Mutating a helical minibinder against a 2Fe-2S ferredoxin

The target is a 2Fe-2S ferredoxin from Alphaproteobacteria.

Target sequence: MAHKTPSIHFELTDGSLRTVPAKAGVSLMRHALDNGIPGIPADCGGDCACATCHVHVDPGWFSQLPETTQQESDLLDIVDDLCDVSRLSCQIVVTEDMDGLTVKIPEFYV

Starting binder: PHSLDEAFREIRRNERRVERAARRGDARMLRILLEILLMLYMMVIQMELNAEDRSRRMRRRFAEAKERIKKAYKRAKRDLRAVLAAQ

Backbone model:
């Protein structure tokens, strides 16, 4: 039985995949920032204060995430590229069960 | 803002600021206004979550405030894109 560090995958806008080690108890947004993932600005400090931490979650993973709060849902309403699997990455706290969590960085225009 | 009335005054003030900054081509001010509008949006969402008065009247007031902030934010974002594209 191989011991392997849990990992998270970010699909970038150019289609490339960035894989980073998962840290339980740390937000998905923090993983992206700490590992230099482009496309997630940290303007609001990660307190669910800005829609720029918006990601599209792989559909297979989306149903396994905790339900969105009303606060997250209201804030998501402001994004341009909202879809059925949209989440704010600051609101996803990584757990041990999330080895293989995959999200796509949406195109961002500003 | 400490109250919903105060939030509506801030919304109206900042709607006007967005228009002026757009006319002046002031990208720096438009970026600041996006931050302010998002902060106001967050504050109104939090006020609604904490509200004890859940009457139909209050639900309508919160919905109106949220809609106005969303419109102003999206307008400011569109205006910023236009200003940056002209540079």
């Amino acid at each position: 039985m191989a011991h392997k560090t849990p990992s998270i995958h970010f699909e970038l806008t150019d289609g490339s995949l960035r894989t980073v080690p998962a840290k339980a108890g740390v937000s998905l947004m923090r993983h992206a920032l700490d590992n230099g993932i482009p496309g997630i600005p940290a303007d609001c400090g990660g307190d669910c204060a800005c829609a720029t931490c918006h990601v599209h979650v792989d559909p297979g993973w989306f149903s396994q995430l905790p339900e969105t709060t009303q606060q997250e849902s209201d804030l998501l309403d402001i994004v341009d590229d909202l879809c059925d699997v949209s989440r704010l990455s600051c609101q996803i706290v990584v757990t041990e069960d999330m080895d293989g969590l995959t999200v796509k960085i949406p195109e961002f225009y500003v | 803002p400490h109250s919903l009335d105060e939030a509506f005054r801030e919304i109206r003030r900042n709607e006007r600021r967005v228009e002026r900054a757009a006319r002046r081509g002031d990208a720096r001010m438009l970026r600041i206004l996006l931050e302010i509008l998002l902060m106001l949006y967050m504050m109104v969402i939090q006020m609604e979550l904490n509200a004890e008065d859940r009457s139909r009247r209050m639900r309508r007031r919160f919905a109106e405030a949220k809609e106005r902030i969303k419109k102003a934010y999206k307008r400011a974002k569109r205006d910023l894109r236009a200003v940056l594209a002209a540079q």

All structures and outcomes here are computed rather than measured, with binding predicted from how a model scores the interface.

The first mutant, Y73->F + R81->E in binder helix 3, leaves predicted binding essentially unchanged, so the starting design remains the incumbent. There, Y73 rests on target I78, while R81 forms a salt bridge with target D80 and lies against target Y109 and V110. Reversing that charge might be expected to hurt, and the mutant has no reliable pose to explain the tolerance.

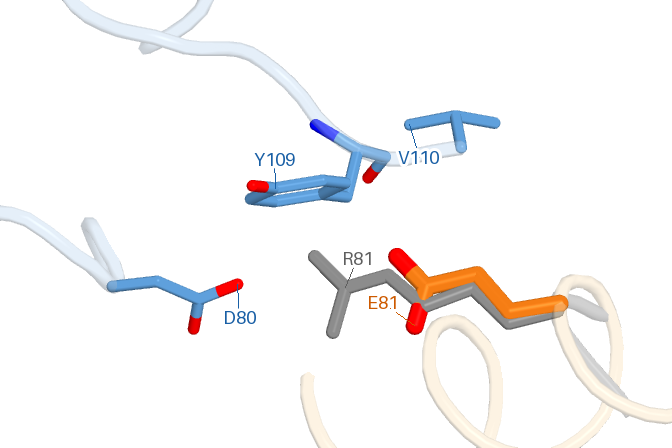
R81->E is overlaid on the earlier pose, with the old side chain gray, the new one orange and target D80, Y109 and V110 blue. The close-ups each come from a single predicted structure, whose polar contacts are dashed; the discussion ignores those that don't recur across predictions.

E35->Q + L38->Q is predicted to impair binding. In helix 2, E35 has no lasting contact with the target, whereas L38 sits against target C50 and I78. A polar amide probably suits that nonpolar patch poorly, though the mutant's placement is uncertain and neither mutation is tested alone.

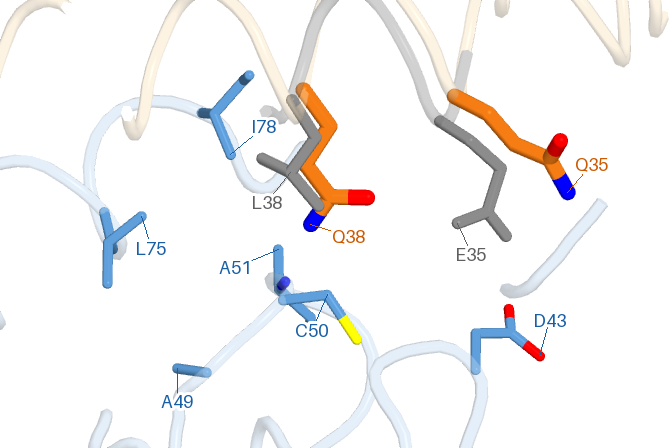
L38->Q + E35->Q is shown with target D43, A49, C50, A51, L75 and I78.

L38->M + Q46->A comes out about level with the incumbent in the prediction. Methionine keeps position 38 hydrophobic and flexible, and Q46 only grazes target Q71, so perhaps little is given up. The new contacts cannot be assigned with confidence, and neither mutation is kept.

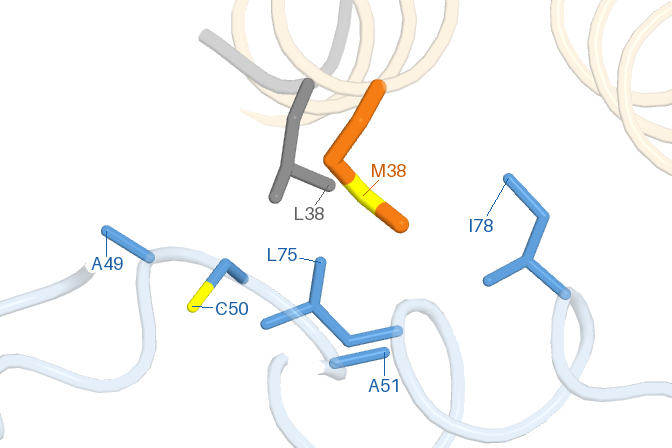
L38->M is shown beside target A49, C50, A51, L75 and I78.

Y41->W + I45->A is inferior by the score. In helix 2, Y41 hydrogen bonds to the backbone of target D74 and lies against target D74, L75 and I78, while I45 meets target Q71 and D74. The larger ring may crowd the interface, or alanine may leave a gap, but there is no dependable pose to decide.

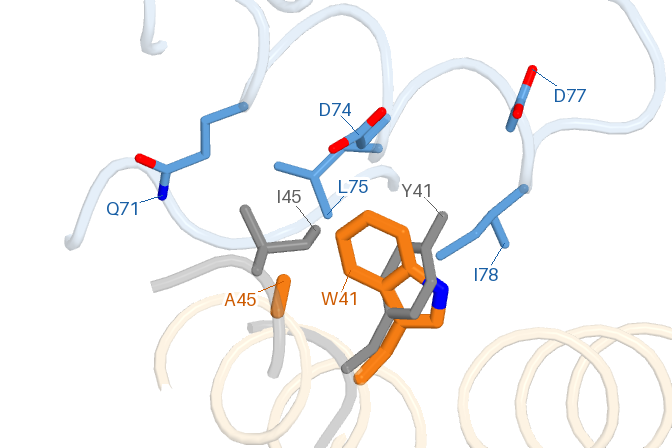
Y41->W + I45->A appears with target Q71, D74, L75, D77 and I78.

I45->H + R81->L gives a predicted loss. A polar ring replaces the aliphatic side chain facing target Q71 and D74, and leucine cannot form a salt bridge with target D80. The earlier tolerance of glutamate at binder position 81 casts suspicion on the histidine, although the mutant is not confidently placed.

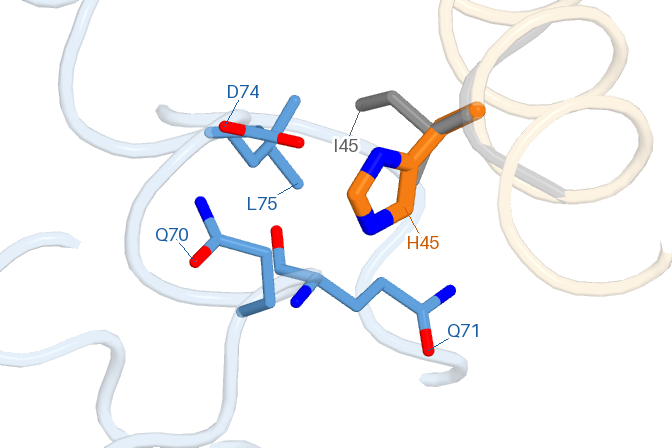
I45->H is overlaid on the earlier pose near target Q70, Q71, D74 and L75.

Y41->L + L49->Q gives a large predicted gain and becomes the incumbent. L41 gives up the tyrosine's backbone hydrogen bond and only brushes target D74 and L75. Further along helix 2, Q49 hydrogen bonds to target Q71, which leucine merely touched. Binder M42 now also contacts target Q71, and binder K66 and K70 settle against target D74. The smaller residue at 41 may let the helices seat more closely while the amide supplies a polar partner, but the credit belongs to the pair.

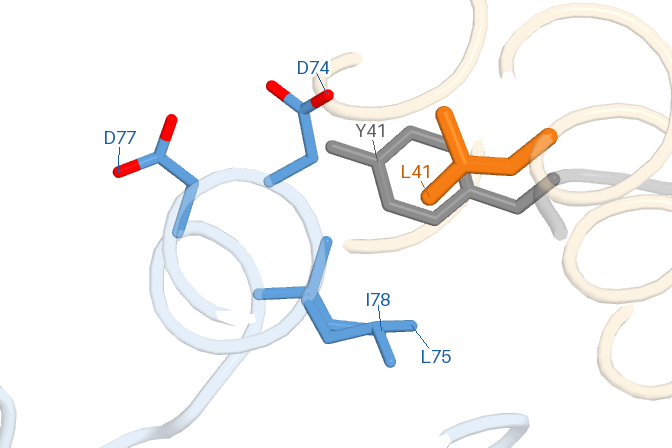
Y41->L is shown with target D74, L75, D77 and I78.

Q49->N + Y73->M comes out behind the new incumbent in the prediction. Asparagine, a methylene shorter than glutamine, scarcely reaches target Q71, and the hydrogen bond disappears. M73 still meets target I78, but binder K74 and R81 lose their packing against target I78 and Y109, respectively. Reach at position 49 plausibly matters, though helix 3 may share the cost.

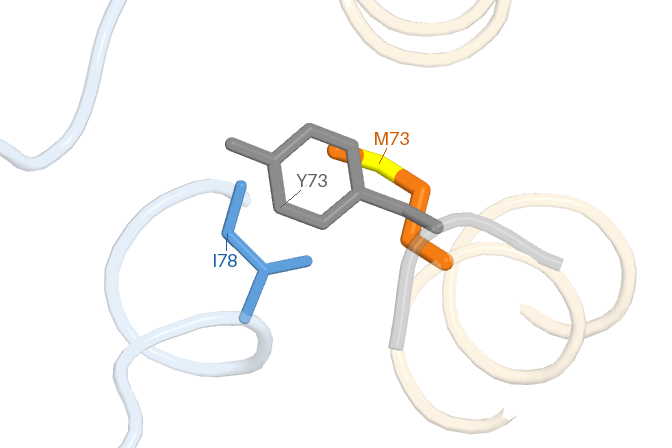
Y73->M is shown next to target I78.

With L38->K + L80->W, predicted binding is reduced. L38 lies against target A49 and C50 in the incumbent, whereas K38 only skims target A51, T52 and I78. W80 keeps the leucine's contact with target V110. Other contacts come and go: binder I45 gains target L75, for example, while binder M42 loses target Q71 and L75. A charge beside the nonpolar patch is a likely liability.

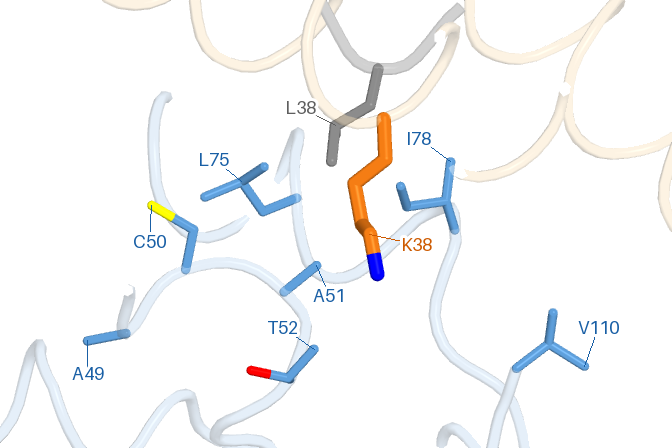
L38->K appears with target A49, C50, A51, T52, L75, I78 and V110.

K66->Y + K74->I is far inferior by the score. In helix 3, K66 forms a salt bridge with target D74, and K74 leans on target I78. The mutant has no trustworthy pose, but removing these positive charges probably weakens attraction to an acidic stretch of the target.

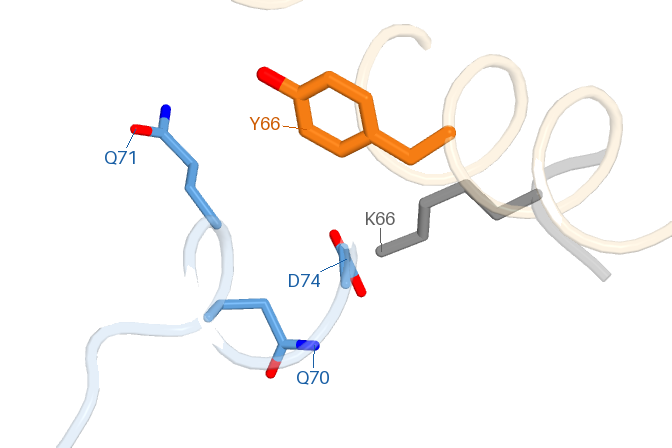
K66->Y is shown near target Q70, Q71 and D74.

A7->I + F62->R is superior by the score, and both mutations join the incumbent. Position 7 in helix 1 and position 62 in helix 3 make no persistent target contact before or after. Elsewhere, binder M42 loses its packing with target Q71, as does binder R81 with target V110. The contacts do not explain the gain; effects on the binder's own packing or net charge are only possibilities.

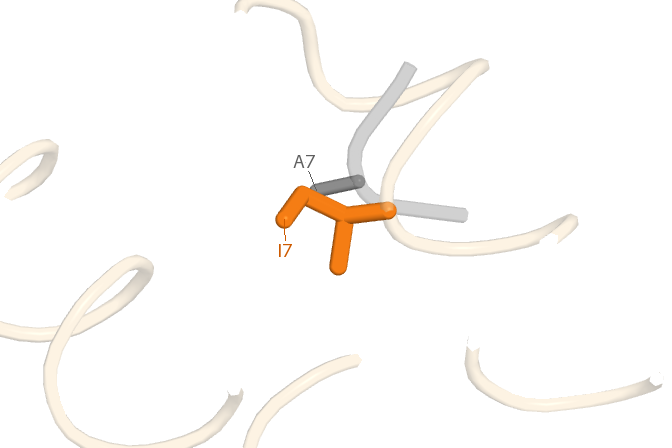
A7->I is shown with no target residue near enough to draw.

E48->D + Y73->H results in a predicted loss. Shortening E48 in helix 2 withdraws a negative charge from near target D74, which in principle should help. H73 still contacts target I78, but binder K74 no longer packs there. Histidine may be a poorer partner than tyrosine for that hydrophobic side chain.

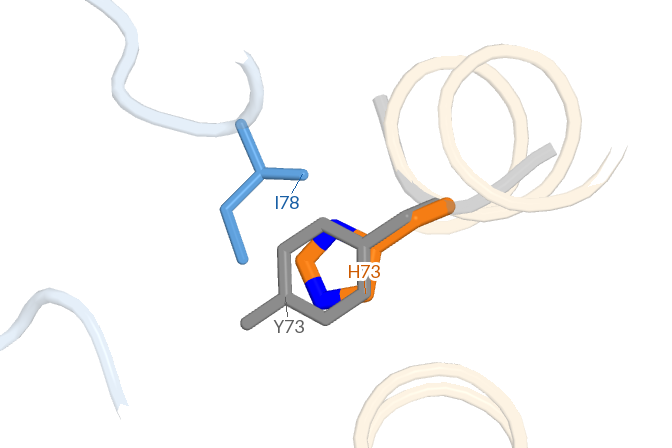
Y73->H is shown beside target I78.

I45->L + K74->P falls far behind in the prediction. L45 retains contact with target Q71 and D74, adding target L75 and a backbone hydrogen bond with Q71. P74 loses the lysine's hydrogen bond to the backbone of target D77 and its packing against target I78. Proline also tends to disrupt helices, making it the likelier cause.

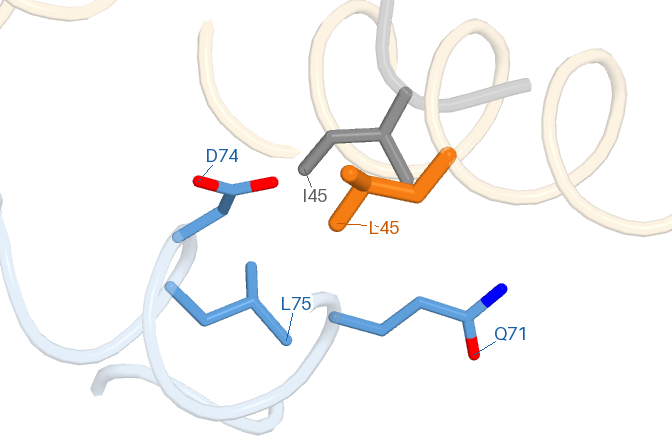
I45->L appears with target Q71, D74 and L75.

K66->H + K77->G is predicted to impair binding severely. In the incumbent, K66 pairs with target D74, while K77 forms a salt bridge with target D80, hydrogen bonds to the backbone of target I78 and touches target V110. The mutant's pose is uncertain, but a mostly neutral histidine and a glycine are unlikely to replace these interactions, and glycine may loosen helix 3.

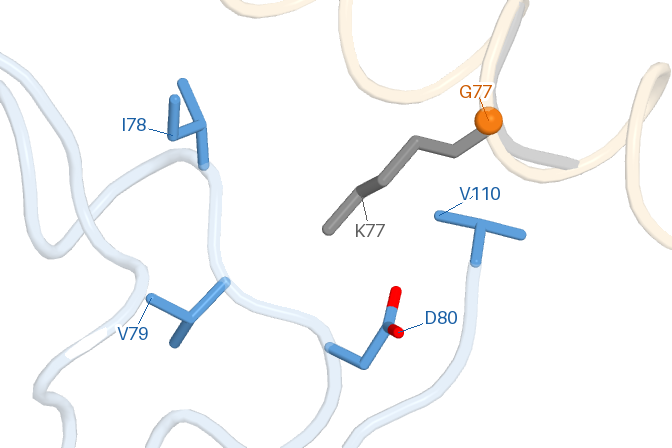
K77->G is overlaid on the earlier pose beside target I78, V79, D80 and V110.

Predicted binding is reduced for K70->I + K74->L. I70 still lies against target D77 and I78, and L74 against target I78. Gone are the salt bridges from K70 to target D74 and D77, and the hydrogen bond from K74 to the backbone of target D77. Hydrophobic contact alone seems unable to replace lysines that offer both a carbon chain and a charged tip.

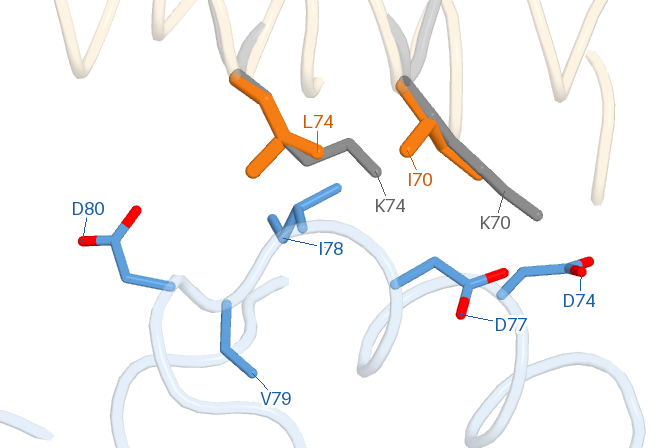
K70->I + K74->L is shown with target D74, D77, I78, V79 and D80.

L38->F + L41->F produces a large predicted loss. Where L38 touched target C50, F38 spreads across the target loop from C48 to A51 and onto L75 and I78. F41 also presses on target L75 and I78, which L41 hardly reached. The binder shifts, bringing its K77 onto target F108 but breaking the Q49 hydrogen bond to target Q71 and the K66 salt bridge to target D74. The added bulk appears to pry it away from these polar anchors.

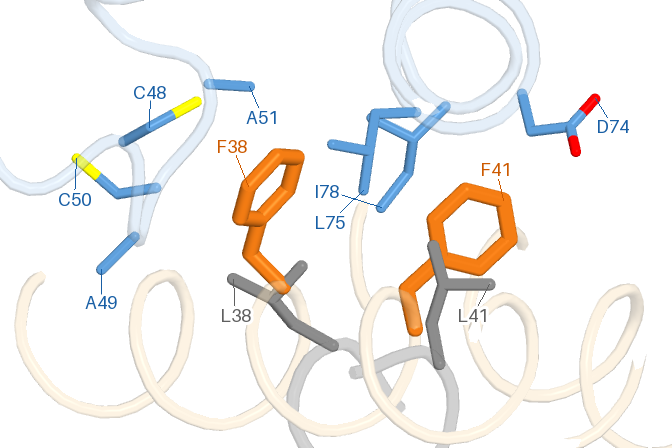
L38->F + L41->F appears with target C48, A49, C50, A51, D74, L75 and I78.

By the score, E48->H + R81->T is inferior to the incumbent. Neither new side chain holds a contact with the target, so the like-charge pairing with target D74 and the salt bridge to target D80 both vanish. Losing the bridge may outweigh the relief, although the starting design tolerated glutamate at position 81, so this reading is tentative.

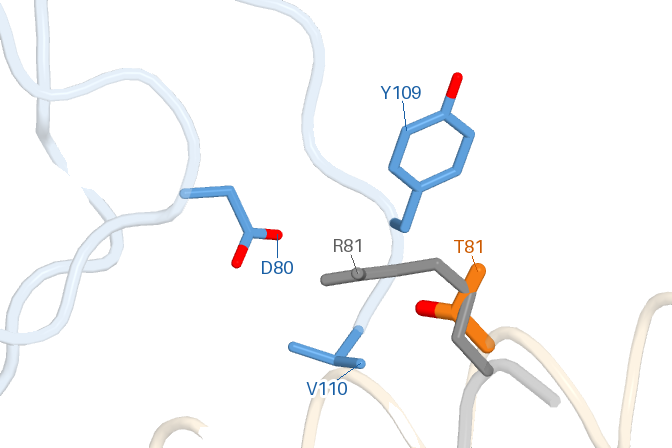
R81->T is shown near target D80, Y109 and V110.

Q49->Y + K74->Q comes out behind in the prediction. Y49 loses the hydrogen bond to target Q71 and finds no stable substitute. Q74 preserves the lysine's contacts with target D77 and I78 and adds a hydrogen bond to the I78 backbone. The cost may lie in the missing Q71 bond, the lost positive charge, or both.

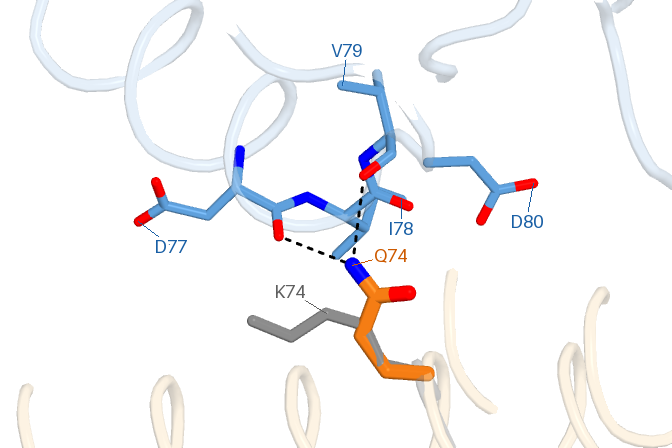
K74->Q is shown with target D77, I78, V79 and D80.

With L38->I + K70->E, predicted binding is sharply reduced. Glutamate puts a negative charge where K70 paired with target D74 and D77, so repulsion is a likely cause. No reliable pose emerges, and a poor fit of the beta-branched I38 near target C50 cannot be excluded.

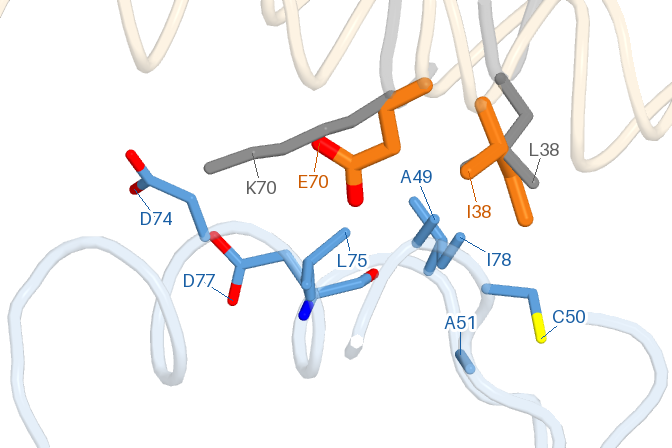
K70->E + L38->I appears with target A49, C50, A51, D74, L75, D77 and I78.

Y73->F + R81->I is predicted to impair binding. F73 stays against target I78, while I81 exchanges the salt bridge with target D80 for contact with target V110. Binder K77 gains packing with target D80, and binder K74 loses it with target I78. The exchange looks unfavorable, but Y73->F + R81->E was neutral in the starting design, so the value of R81 may depend on the rest of the interface.

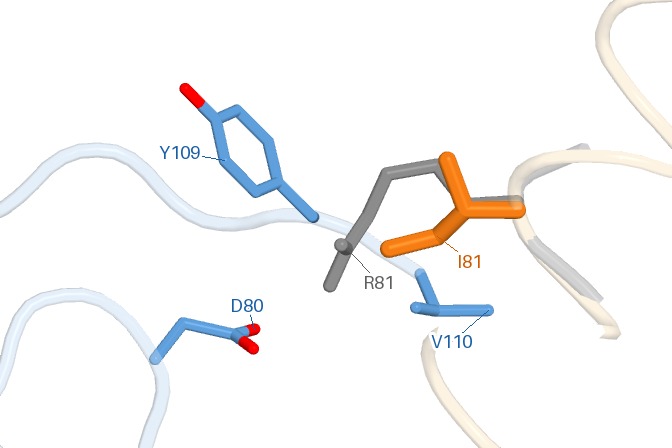
R81->I is shown beside target D80, Y109 and V110.

The best design overall carries A7->I + Y41->L + L49->Q + F62->R. It is far superior to the start by the score, and its interface is predicted with confidence.

Final binder: PHSLDEIFREIRRNERRVERAARRGDARMLRILLEILLMLLMMVIQMEQNAEDRSRRMRRRRAEAKERIKKAYKRAKRDLRAVLAAQ

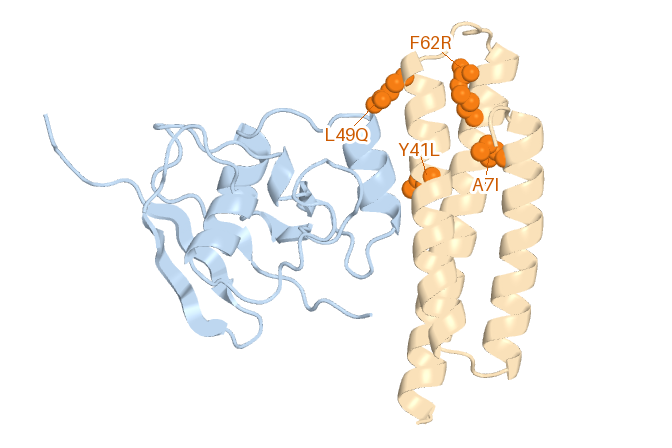
The final complex is shown with the target pale blue, the binder pale orange and the side chains changed by A7->I + Y41->L + L49->Q + F62->R as orange spheres.

Against this target, the predictions favor moderately sized hydrophobic side chains on binder helix 2: L38 against target C50, M42 against target A49 and L75, and I45 against target Q71 and D74. They also favor leucine at 41 together with a glutamine at 49 that reaches far enough to hydrogen bond to target Q71.

On helix 3, they favor long, positively charged side chains facing the target's acids. Binder K66 and K70 pair with target D74, K70 also with target D77, and K77 and R81 with target D80, while K74 and K77 hydrogen bond to the target backbone. Binder Y73 and L80 supply packing against target I78 and V110. The I7 and R62 pair is favored too, without direct contact.

Because every mutation came with a partner, the cautions about single positions are inferences. The predictions argue against polar or charged residues at binder position 38, aromatic bulk at 38 and 41, replacing the glutamine at 49, proline or glycine within helix 3, and neutralizing or reversing that helix's interface lysines. Extra hydrophobic contact is not favored when it costs the salt bridges and hydrogen bonds around it.